Designing a minibinder against an oxidized purine nucleoside triphosphate hydrolase

The chemical problem at this site is how to cover a greasy surface while also satisfying the polar groups scattered through it. Our target, an oxidized purine nucleoside triphosphate hydrolase from the Parcubacteria group, presents aromatic and aliphatic side chains, a few positive charges, and a stretch of exposed backbone. A partner that displaces the water here has to offer each of them something in return.

The target sequence is: MTIATLGIITREYGHNREQVLLGLKRGNPKIGKGKLNGPGGKKKEIDRTILDCLWREVDEEVGIQLDLSMVRKCAVVTFWADGVPFQEVHVYRATRWEGEPHETESMTPYWYDSAELPLERMHTSDRMWFPQLVKGEKFCTNVYYREPGEGFIGIGPLFPFTDHD

We start from this 85-residue minibinder: MTEEERERAEALRKTEILLEAAERLRAGDSSSEGLPYEIEPVADPDLDVPLYRISVEGFPEIPGLPPEGIEVQIAMLRRRIEKLR

The two are predicted to dock like this:
Amino acid sequence: MTIATLGIITREYGHNREQVLLGLKRGNPKIGKGKLNGPGGKKKEIDRTILDCLWREVDEEVGIQLDLSMVRKCAVVTFWADGVPFQEVHVYRATRWEGEPHETESMTPYWYDSAELPLERMHTSDRMWFPQLVKGEKFCTNVYYREPGEGFIGIGPLFPFTDHD
Amino acid sequence: MTEEERERAEALRKTEILLEAAERLRAGDSSSEGLPYEIEPVADPDLDVPLYRISVEGFPEIPGLPPEGIEVQIAMLRRRIEKLR
Repeated sequence: MTIATLGIITREYGHNREQVLLGLKRGNPKIGKGKLNGPGGKKKEIDRTILDCLWREVDEEVGIQLDLSMVRKCAVVTFWADGVPFQEVHVYRATRWEGEPHETESMTPYWYDSAELPLERMHTSDRMWFPQLVKGEKFCTNVYYREPGEGFIGIGPLFPFTDHD
Repeated sequence: MTEEERERAEALRKTEILLEAAERLRAGDSSSEGLPYEIEPVADPDLDVPLYRISVEGFPEIPGLPPEGIEVQIAMLRRRIEKLR
């Protein structure tokens, strides 16, 4: 089973507005059109911790250096295919960093209004849980496919957890 | 009752509600009038089958349930109830 990270990178924009950083990953599979997602990726041997993975993937993909002291875990999403878990994604909200997000060889990021997410340009399963994260909900859940990333079967309950535990 | 016991009891209660909703939906009953849950049909641009969103106390606890996934969902809810009891 693969361990991966996803960064929900947000900023305040104007008065009482929030934006989230999403983009197209370069070299995406050619299944229809490219899908928007946050920066993140699979944990590698060089990553000592899951947070090190998050920091490295965000740096590589959008060129910013997260302040890990201001990062908060907001979800764990486990993906299943054929009754077997194949990926566990640890999702973190990040609000402080050094640098400016920019296009890299890995990703082309843009800021999107958190109140008007481009859901039709996101993966089917992400449409089911991503809006709840942006609203500030924190949870664990399971996503079921027939095969990895194809043949969506369903998403389990969003089981809440709190920062204090 | 400790805070942990309260949280566990609340999780059990909501999971039991979700199981009832899923079992009724499997039987073809998507009504929620007078029930402790709401069921709403939703569409997805990449799927050619209906989805159902199940909410408890206004929160979409199951945000998207296609017909193919109902049995898997019921099995997982039953397993979770066993762990919470």

Every structure and binding outcome here comes from computer prediction, with nothing measured at the bench.

On the target, the stretch from Phe152 to Pro160 runs from a strand into a loop. Helical residues, including Thr124, Arg127 and Met128, lie to one side, and the strand residues Trp80 and Tyr144 to the other. We compare each mutant with the baseline, meaning the best design so far, which for now is the starting sequence.

Mutant 1. We begin with two replacements, L51Q and L77D. The binder's Leu51 sits in a loop against the target's Met128, and Leu77, in the second helix, rests on the target's Pro157. Taken together, they appear to disfavor predicted binding strongly. The mutant has no reliable placement on the target, so we cannot read off new contacts. Both changes put polar groups against nonpolar partners, which probably costs hydration with little return, but we cannot divide the blame.

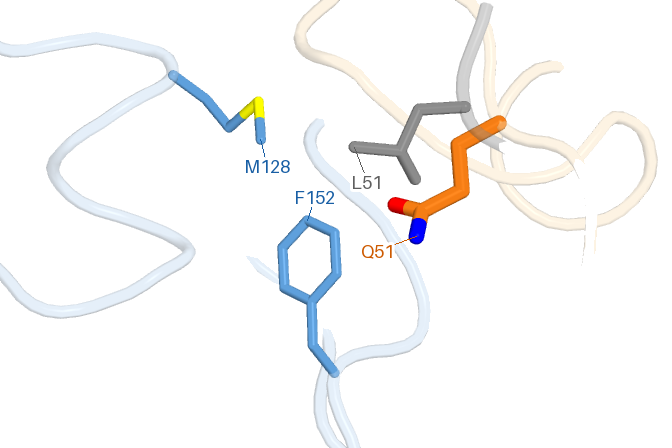
L51Q near the target's Met128 and Phe152, overlaid on the earlier pose, with the old side chain gray, the new one orange and target residues blue. Here and below, any dashes link polar atoms that lie close in one sampled model; some don't hold up in repeat predictions, and the text doesn't count them.

Mutant 2. Next come D46M and V72M. The binder's loop residue Asp46 forms salt bridges with the target's Lys35 and Arg127, while Val72, in the second helix, touches the target's Tyr144. Predicted binding deteriorates, and the docking becomes uncertain. Methionine cannot replace the charge at position 46, and it may be too long for position 72. Either could account for the loss.

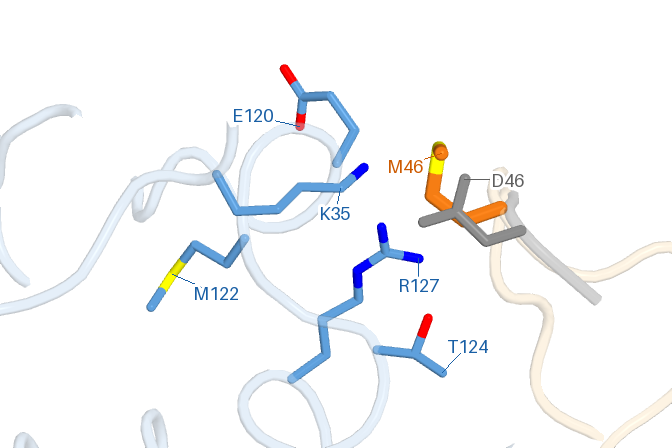
D46M among the target's Lys35, Thr124 and Arg127.

Mutant 3. Now consider Q73L. From the binder's second helix, Gln73 makes a hydrogen bond to the backbone of the target's Ile155. The variant's computed affinity decreases, and no dependable binding mode emerges. Leucine is of similar size but has no side-chain amide, so it would likely cover a polar backbone group without pairing with it. Even a greasy site can need a polar residue.

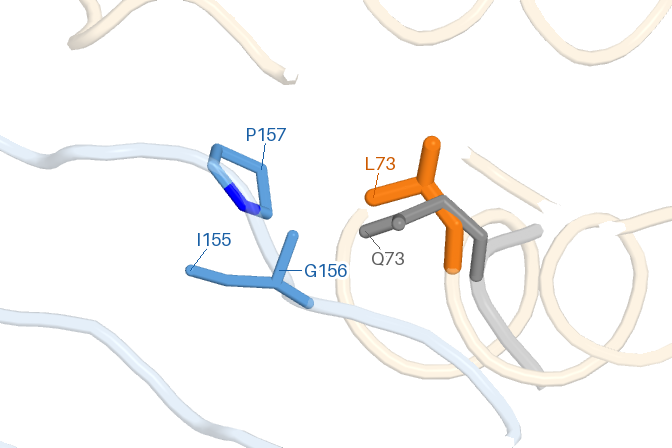
Q73L beside the target's Ile155, Gly156 and Pro157, overlaid on the earlier pose.

Mutant 4. With L77R we return to the binder leucine that rests on the target's Pro157. This variant loses a great deal of predicted affinity, and its position on the target is unresolved. Both charges have now been tried here, although aspartate came with a second replacement. The simplest inference is that the proline ring suits a compact hydrocarbon neighbor.

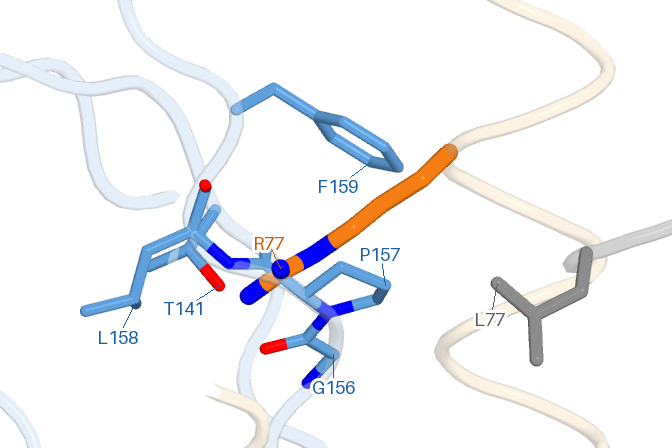
L77R near the target's Pro157, Leu158 and Phe159, overlaid on the earlier pose.

Mutant 5. G64I adds a side chain in the binder's fourth strand, where Gly64 only grazes the target's Met128, Gly154 and Ile155. The replacement renders the modelled binder less sticky, with no trustworthy complex to inspect. Light contact need not mean spare room. Glycine may let the two backbones approach closely, or adopt angles that a branched residue finds difficult.

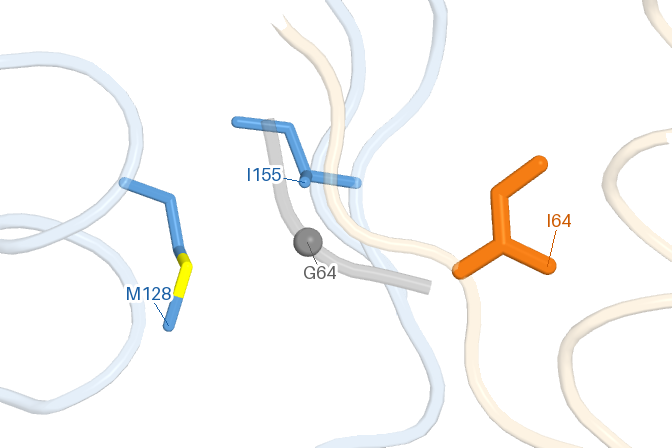
G64I near the target's Met128 and Ile155, overlaid on the earlier pose.

Mutant 6. D44N alters the binder loop residue that makes a salt bridge with the target's Arg127. Taken on its own, it appears to disfavor predicted binding sharply, leaving the arrangement of the partners in doubt. Asparagine keeps nearly the shape of aspartate while removing its charge, so this is fairly direct evidence that the negative charge matters beside Arg127.

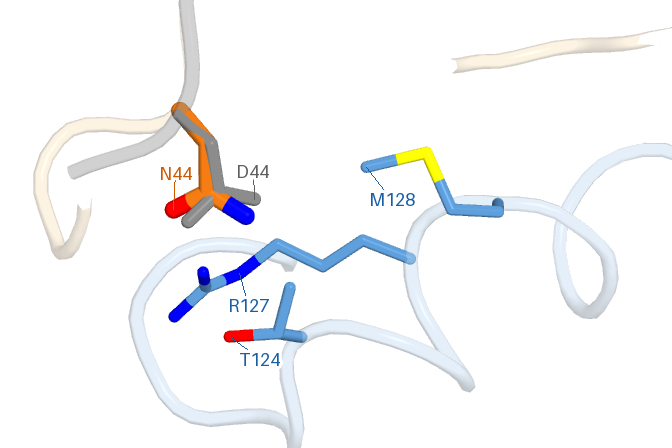
D44N beside the target's Thr124, Arg127 and Met128.

Mutant 7. P60W is in the binder's third strand, where Pro60 touches the target's Gln132. Predicted binding improves greatly. Trp60 keeps that contact and spreads over the target's Met128 and Pro131 as well. Elsewhere, the binder's Val42 reaches Met128, and its Ile62 meets the target's Gly156. The broad indole ring plausibly covers surface that proline left open, and removing proline may also relax the strand. We carry P60W forward as the baseline.

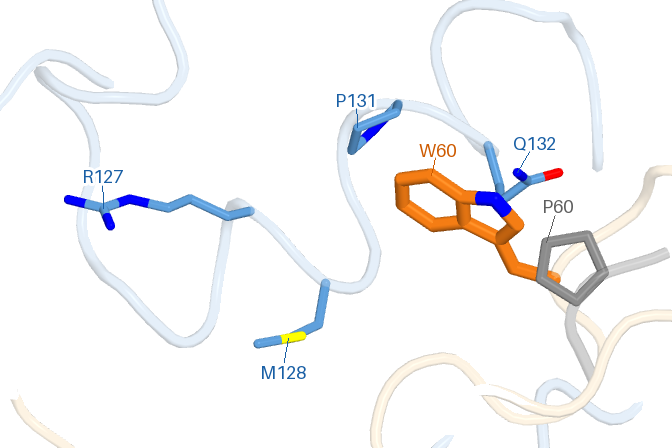
P60W beside the target's Met128, Pro131 and Gln132.

Mutant 8. W60L puts an aliphatic side chain in place of the tryptophan lying across the target's Met128, Pro131 and Gln132. The variant's computed affinity decreases steeply. Leu60 retains only Gln132. The binder's Asp46 gains a salt bridge with Arg127, but other contacts disappear, including Val42 with the target's Met128. In this baseline and this orientation, leucine seems too small to cover the helical patch, so we keep Trp60.

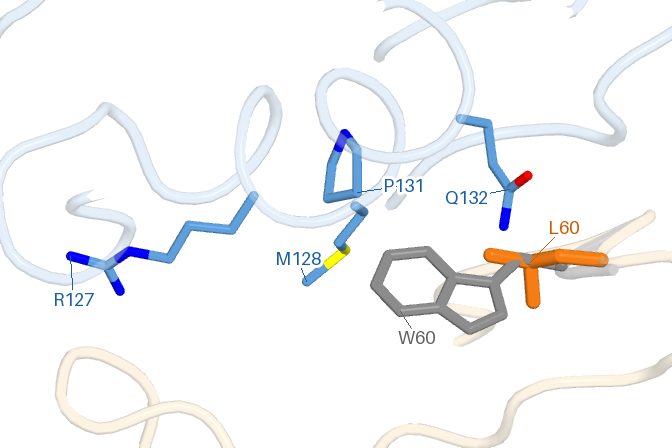
W60L beside the target's Met128, Pro131 and Gln132.

Mutant 9. L65W enlarges a residue in the binder's fourth strand that just brushes the target's Ile155. This variant loses much of its predicted affinity. Trp65 finds no lasting partner on the target, and the binder moves. Its Asp46 gains salt bridges with Lys35 and Arg127, but Trp60 comes away from Met128 and Pro131. The added bulk may disturb the binder's own packing and, through that, its fit.

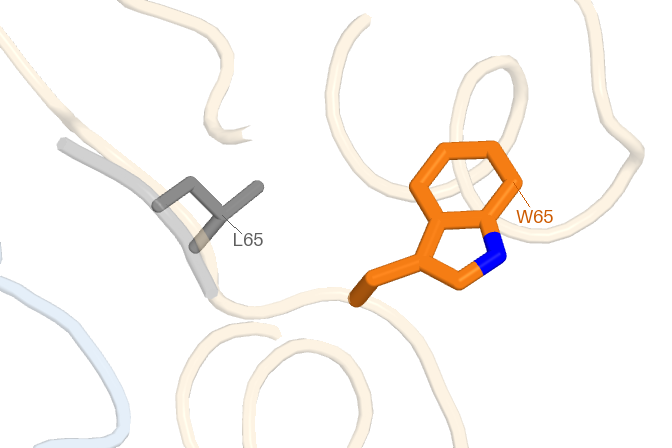
L65W with the earlier binder overlaid on the new pose, and no target residue close enough to draw.

Mutant 10. D46Y and L47D change neighbors in a binder loop. In the current baseline, Asp46 hydrogen-bonds to the target's Thr124, and Leu47 lies against the target's Phe152. The pair renders the modelled binder far less sticky, and no convincing placement is found. Moving the acid along by one residue does not seem to preserve its role, and it puts a charge where leucine met an aromatic ring. The separate effects remain unknown.

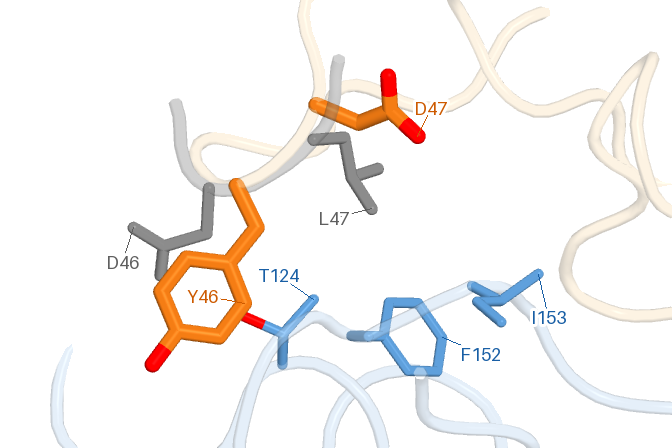
D46Y and L47D near the target's Thr124, Phe152 and Ile153.

Mutant 11. P63Y replaces a binder loop proline nestled among the target's Met128, Ile155 and Leu158. By itself, it appears to disfavor predicted binding. The binder shifts, and Tyr63 gives up all of those partners for a faint touch on the target's Ile153. New salt bridges from Asp46 do not compensate. Proline probably fits this small hydrophobic hollow while also holding the loop in shape.

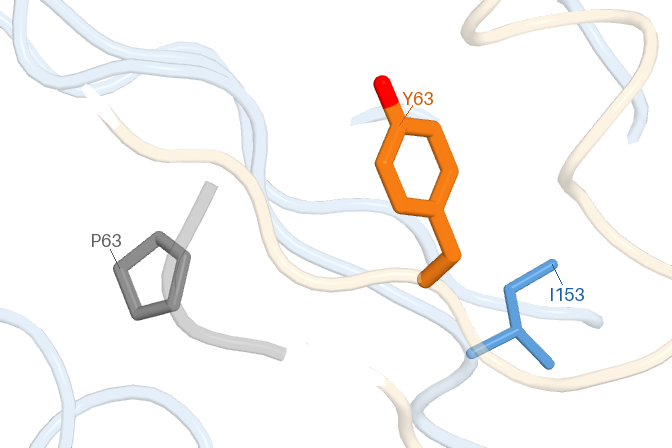
P63Y near the target's Ile153, with the earlier binder overlaid on the new pose.

Mutant 12. I62L swaps one isomer for another in the binder's third strand, where Ile62 contacts the target's Gly156 and Pro157. Predicted binding deteriorates badly, and the complex is too uncertain to show us why. Isoleucine branches nearer the backbone and favors extended conformations, so its exact shape may matter here.

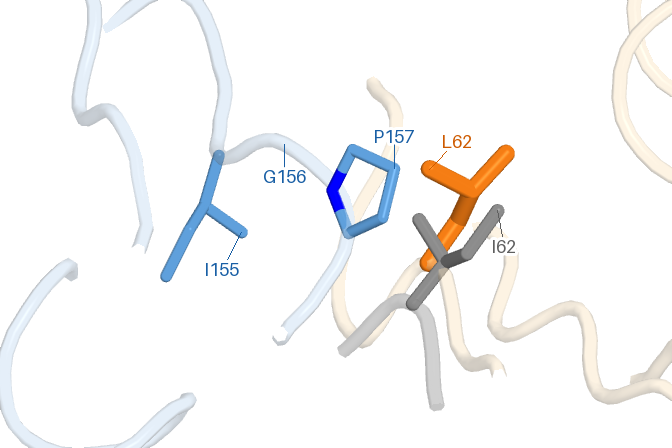
I62L beside the target's Ile155, Gly156 and Pro157.

Mutant 13. P66V lies in the binder's fourth strand, where Pro66 sits against the target's Ile153 and Gly154. The variant's computed affinity increases. Val66 contacts the target's Phe152 and Ile153, and its backbone now hydrogen-bonds to that of Ile153. Proline has no backbone NH to donate, whereas valine has one and suits a strand, which likely explains the gain. Some contacts with the target's Thr124 are lost, while the binder's Asp46 pairs with Lys35. P66V joins the baseline.

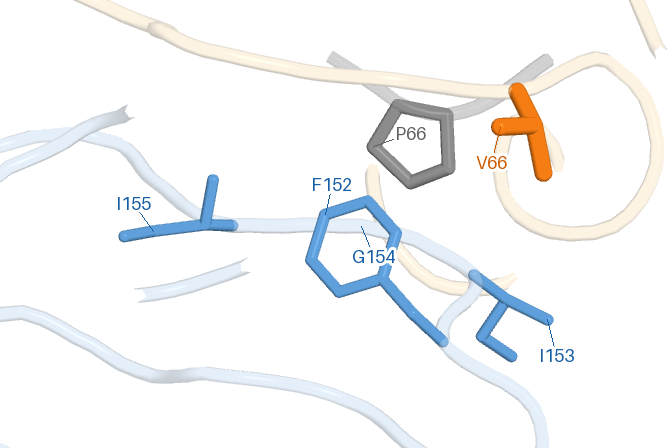
P66V alongside the target's Phe152, Ile153, Gly154 and Ile155.

Mutant 14. Here we combine A11L with W60L. Ala11, in the binder's first helix, has no persistent contact with the target, and Trp60 still covers the target's Met128, Pro131 and Gln132. This variant gains predicted affinity. Leu11 reaches the target's Phe159, while Leu60 now lies against Pro157 and Phe159. The binder's Gln73 also gains hydrogen bonds to Tyr144 and the Ile155 backbone, and its Met76 reaches the target's Trp80.

Recall that W60L alone did poorly in mutant 8, where leucine stayed by Gln132. With Leu11 and Val66 present, it faces a different surface, and the leucines may form a shared hydrophobic cluster around Phe159. We cannot credit either replacement separately, and both go into the baseline.

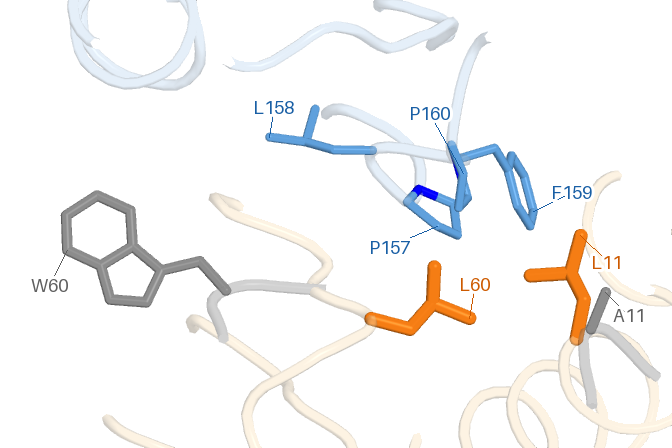
A11L and W60L near the target's Pro157 and Phe159, with the earlier binder overlaid on the new pose.

Mutant 15. S31D introduces a charge at a binder loop position that has no regular partner on the target. It leaves the modelled binder about as sticky as before. Asp31 also stays out of the interface, which probably explains the indifference. The hydrogen bond from the binder's Gln73 to Tyr144 drops out without evident cost. We retain Ser31.

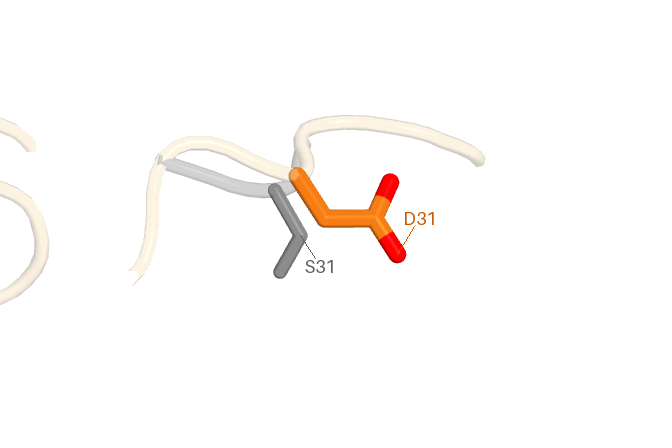
S31D, with no target residue close enough to draw.

Mutant 16. D29N is paired with M76F. The binder's Asp29 is in a loop clear of the target, while Met76, in the second helix, touches the target's Trp80 and Tyr144. Together, the replacements appear neutral for predicted binding. Asn29 remains out of contact, and Phe76 keeps both aromatic partners and adds the target's Asn142. The extra contact brings no apparent benefit in this pairing, and neither replacement is carried forward.

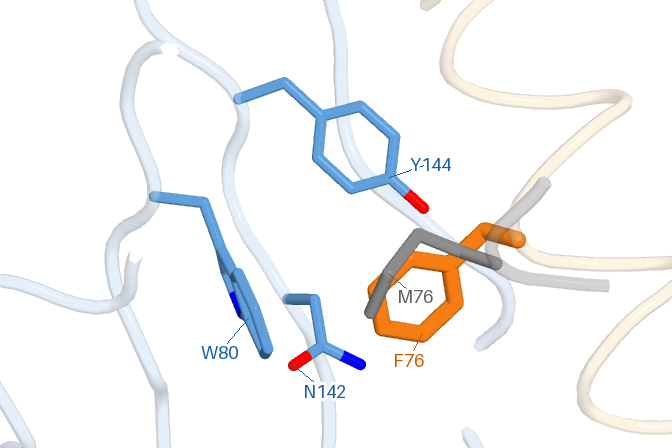
M76F beside the target's Trp80, Asn142 and Tyr144.

The best design overall is therefore mutant 14, which differs from the start by A11L, P60L and P66V. It is predicted to bind far better than the starting design, with a confidently modelled interface.

Its sequence is: MTEEERERAELLRKTEILLEAAERLRAGDSSSEGLPYEIEPVADPDLDVPLYRISVEGFLEIPGLVPEGIEVQIAMLRRRIEKLR

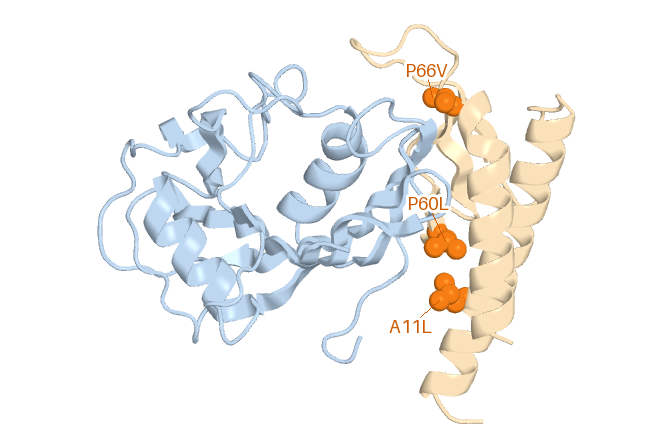
The whole final complex, with the target pale blue, the binder pale orange and side chains that differ from the start as orange spheres.

So what does this target want? The predictions favor a binder that pairs with its exposed backbone. In the final design, the binder's Glu61, Gly64 and Val66 make backbone hydrogen bonds with the target's Leu158, Ile155 and Ile153, respectively, and the Gln73 side chain adds a polar partner for Ile155. That argues for glycine at position 64, a strand-forming residue with a free NH at 66, and a hydrogen-bonding side chain at 73.

Around that pairing, they favor closely fitted hydrocarbon. The binder's Ile62 and Leu77 meet the target's Pro157, Pro63 sits among Met128, Ile155 and Leu158, and Leu11 and Leu60 gather at Phe159. Position 60 depends on its surroundings: tryptophan is favored when it faces the target's helix, and leucine succeeds only in the later combination. At the charged edge, the predictions favor an acid at binder position 44 for the target's Arg127. Keeping Asp46, Leu47 and Leu51 also looks prudent, though each was changed only as part of a pair.

They disfavor charge against Pro157, bulky replacements at binder positions 63 through 65, and the removal of polar groups that pair with the target. Even swaps as mild as D44N and I62L carry a large predicted cost, so both charge and shape need to match at this site.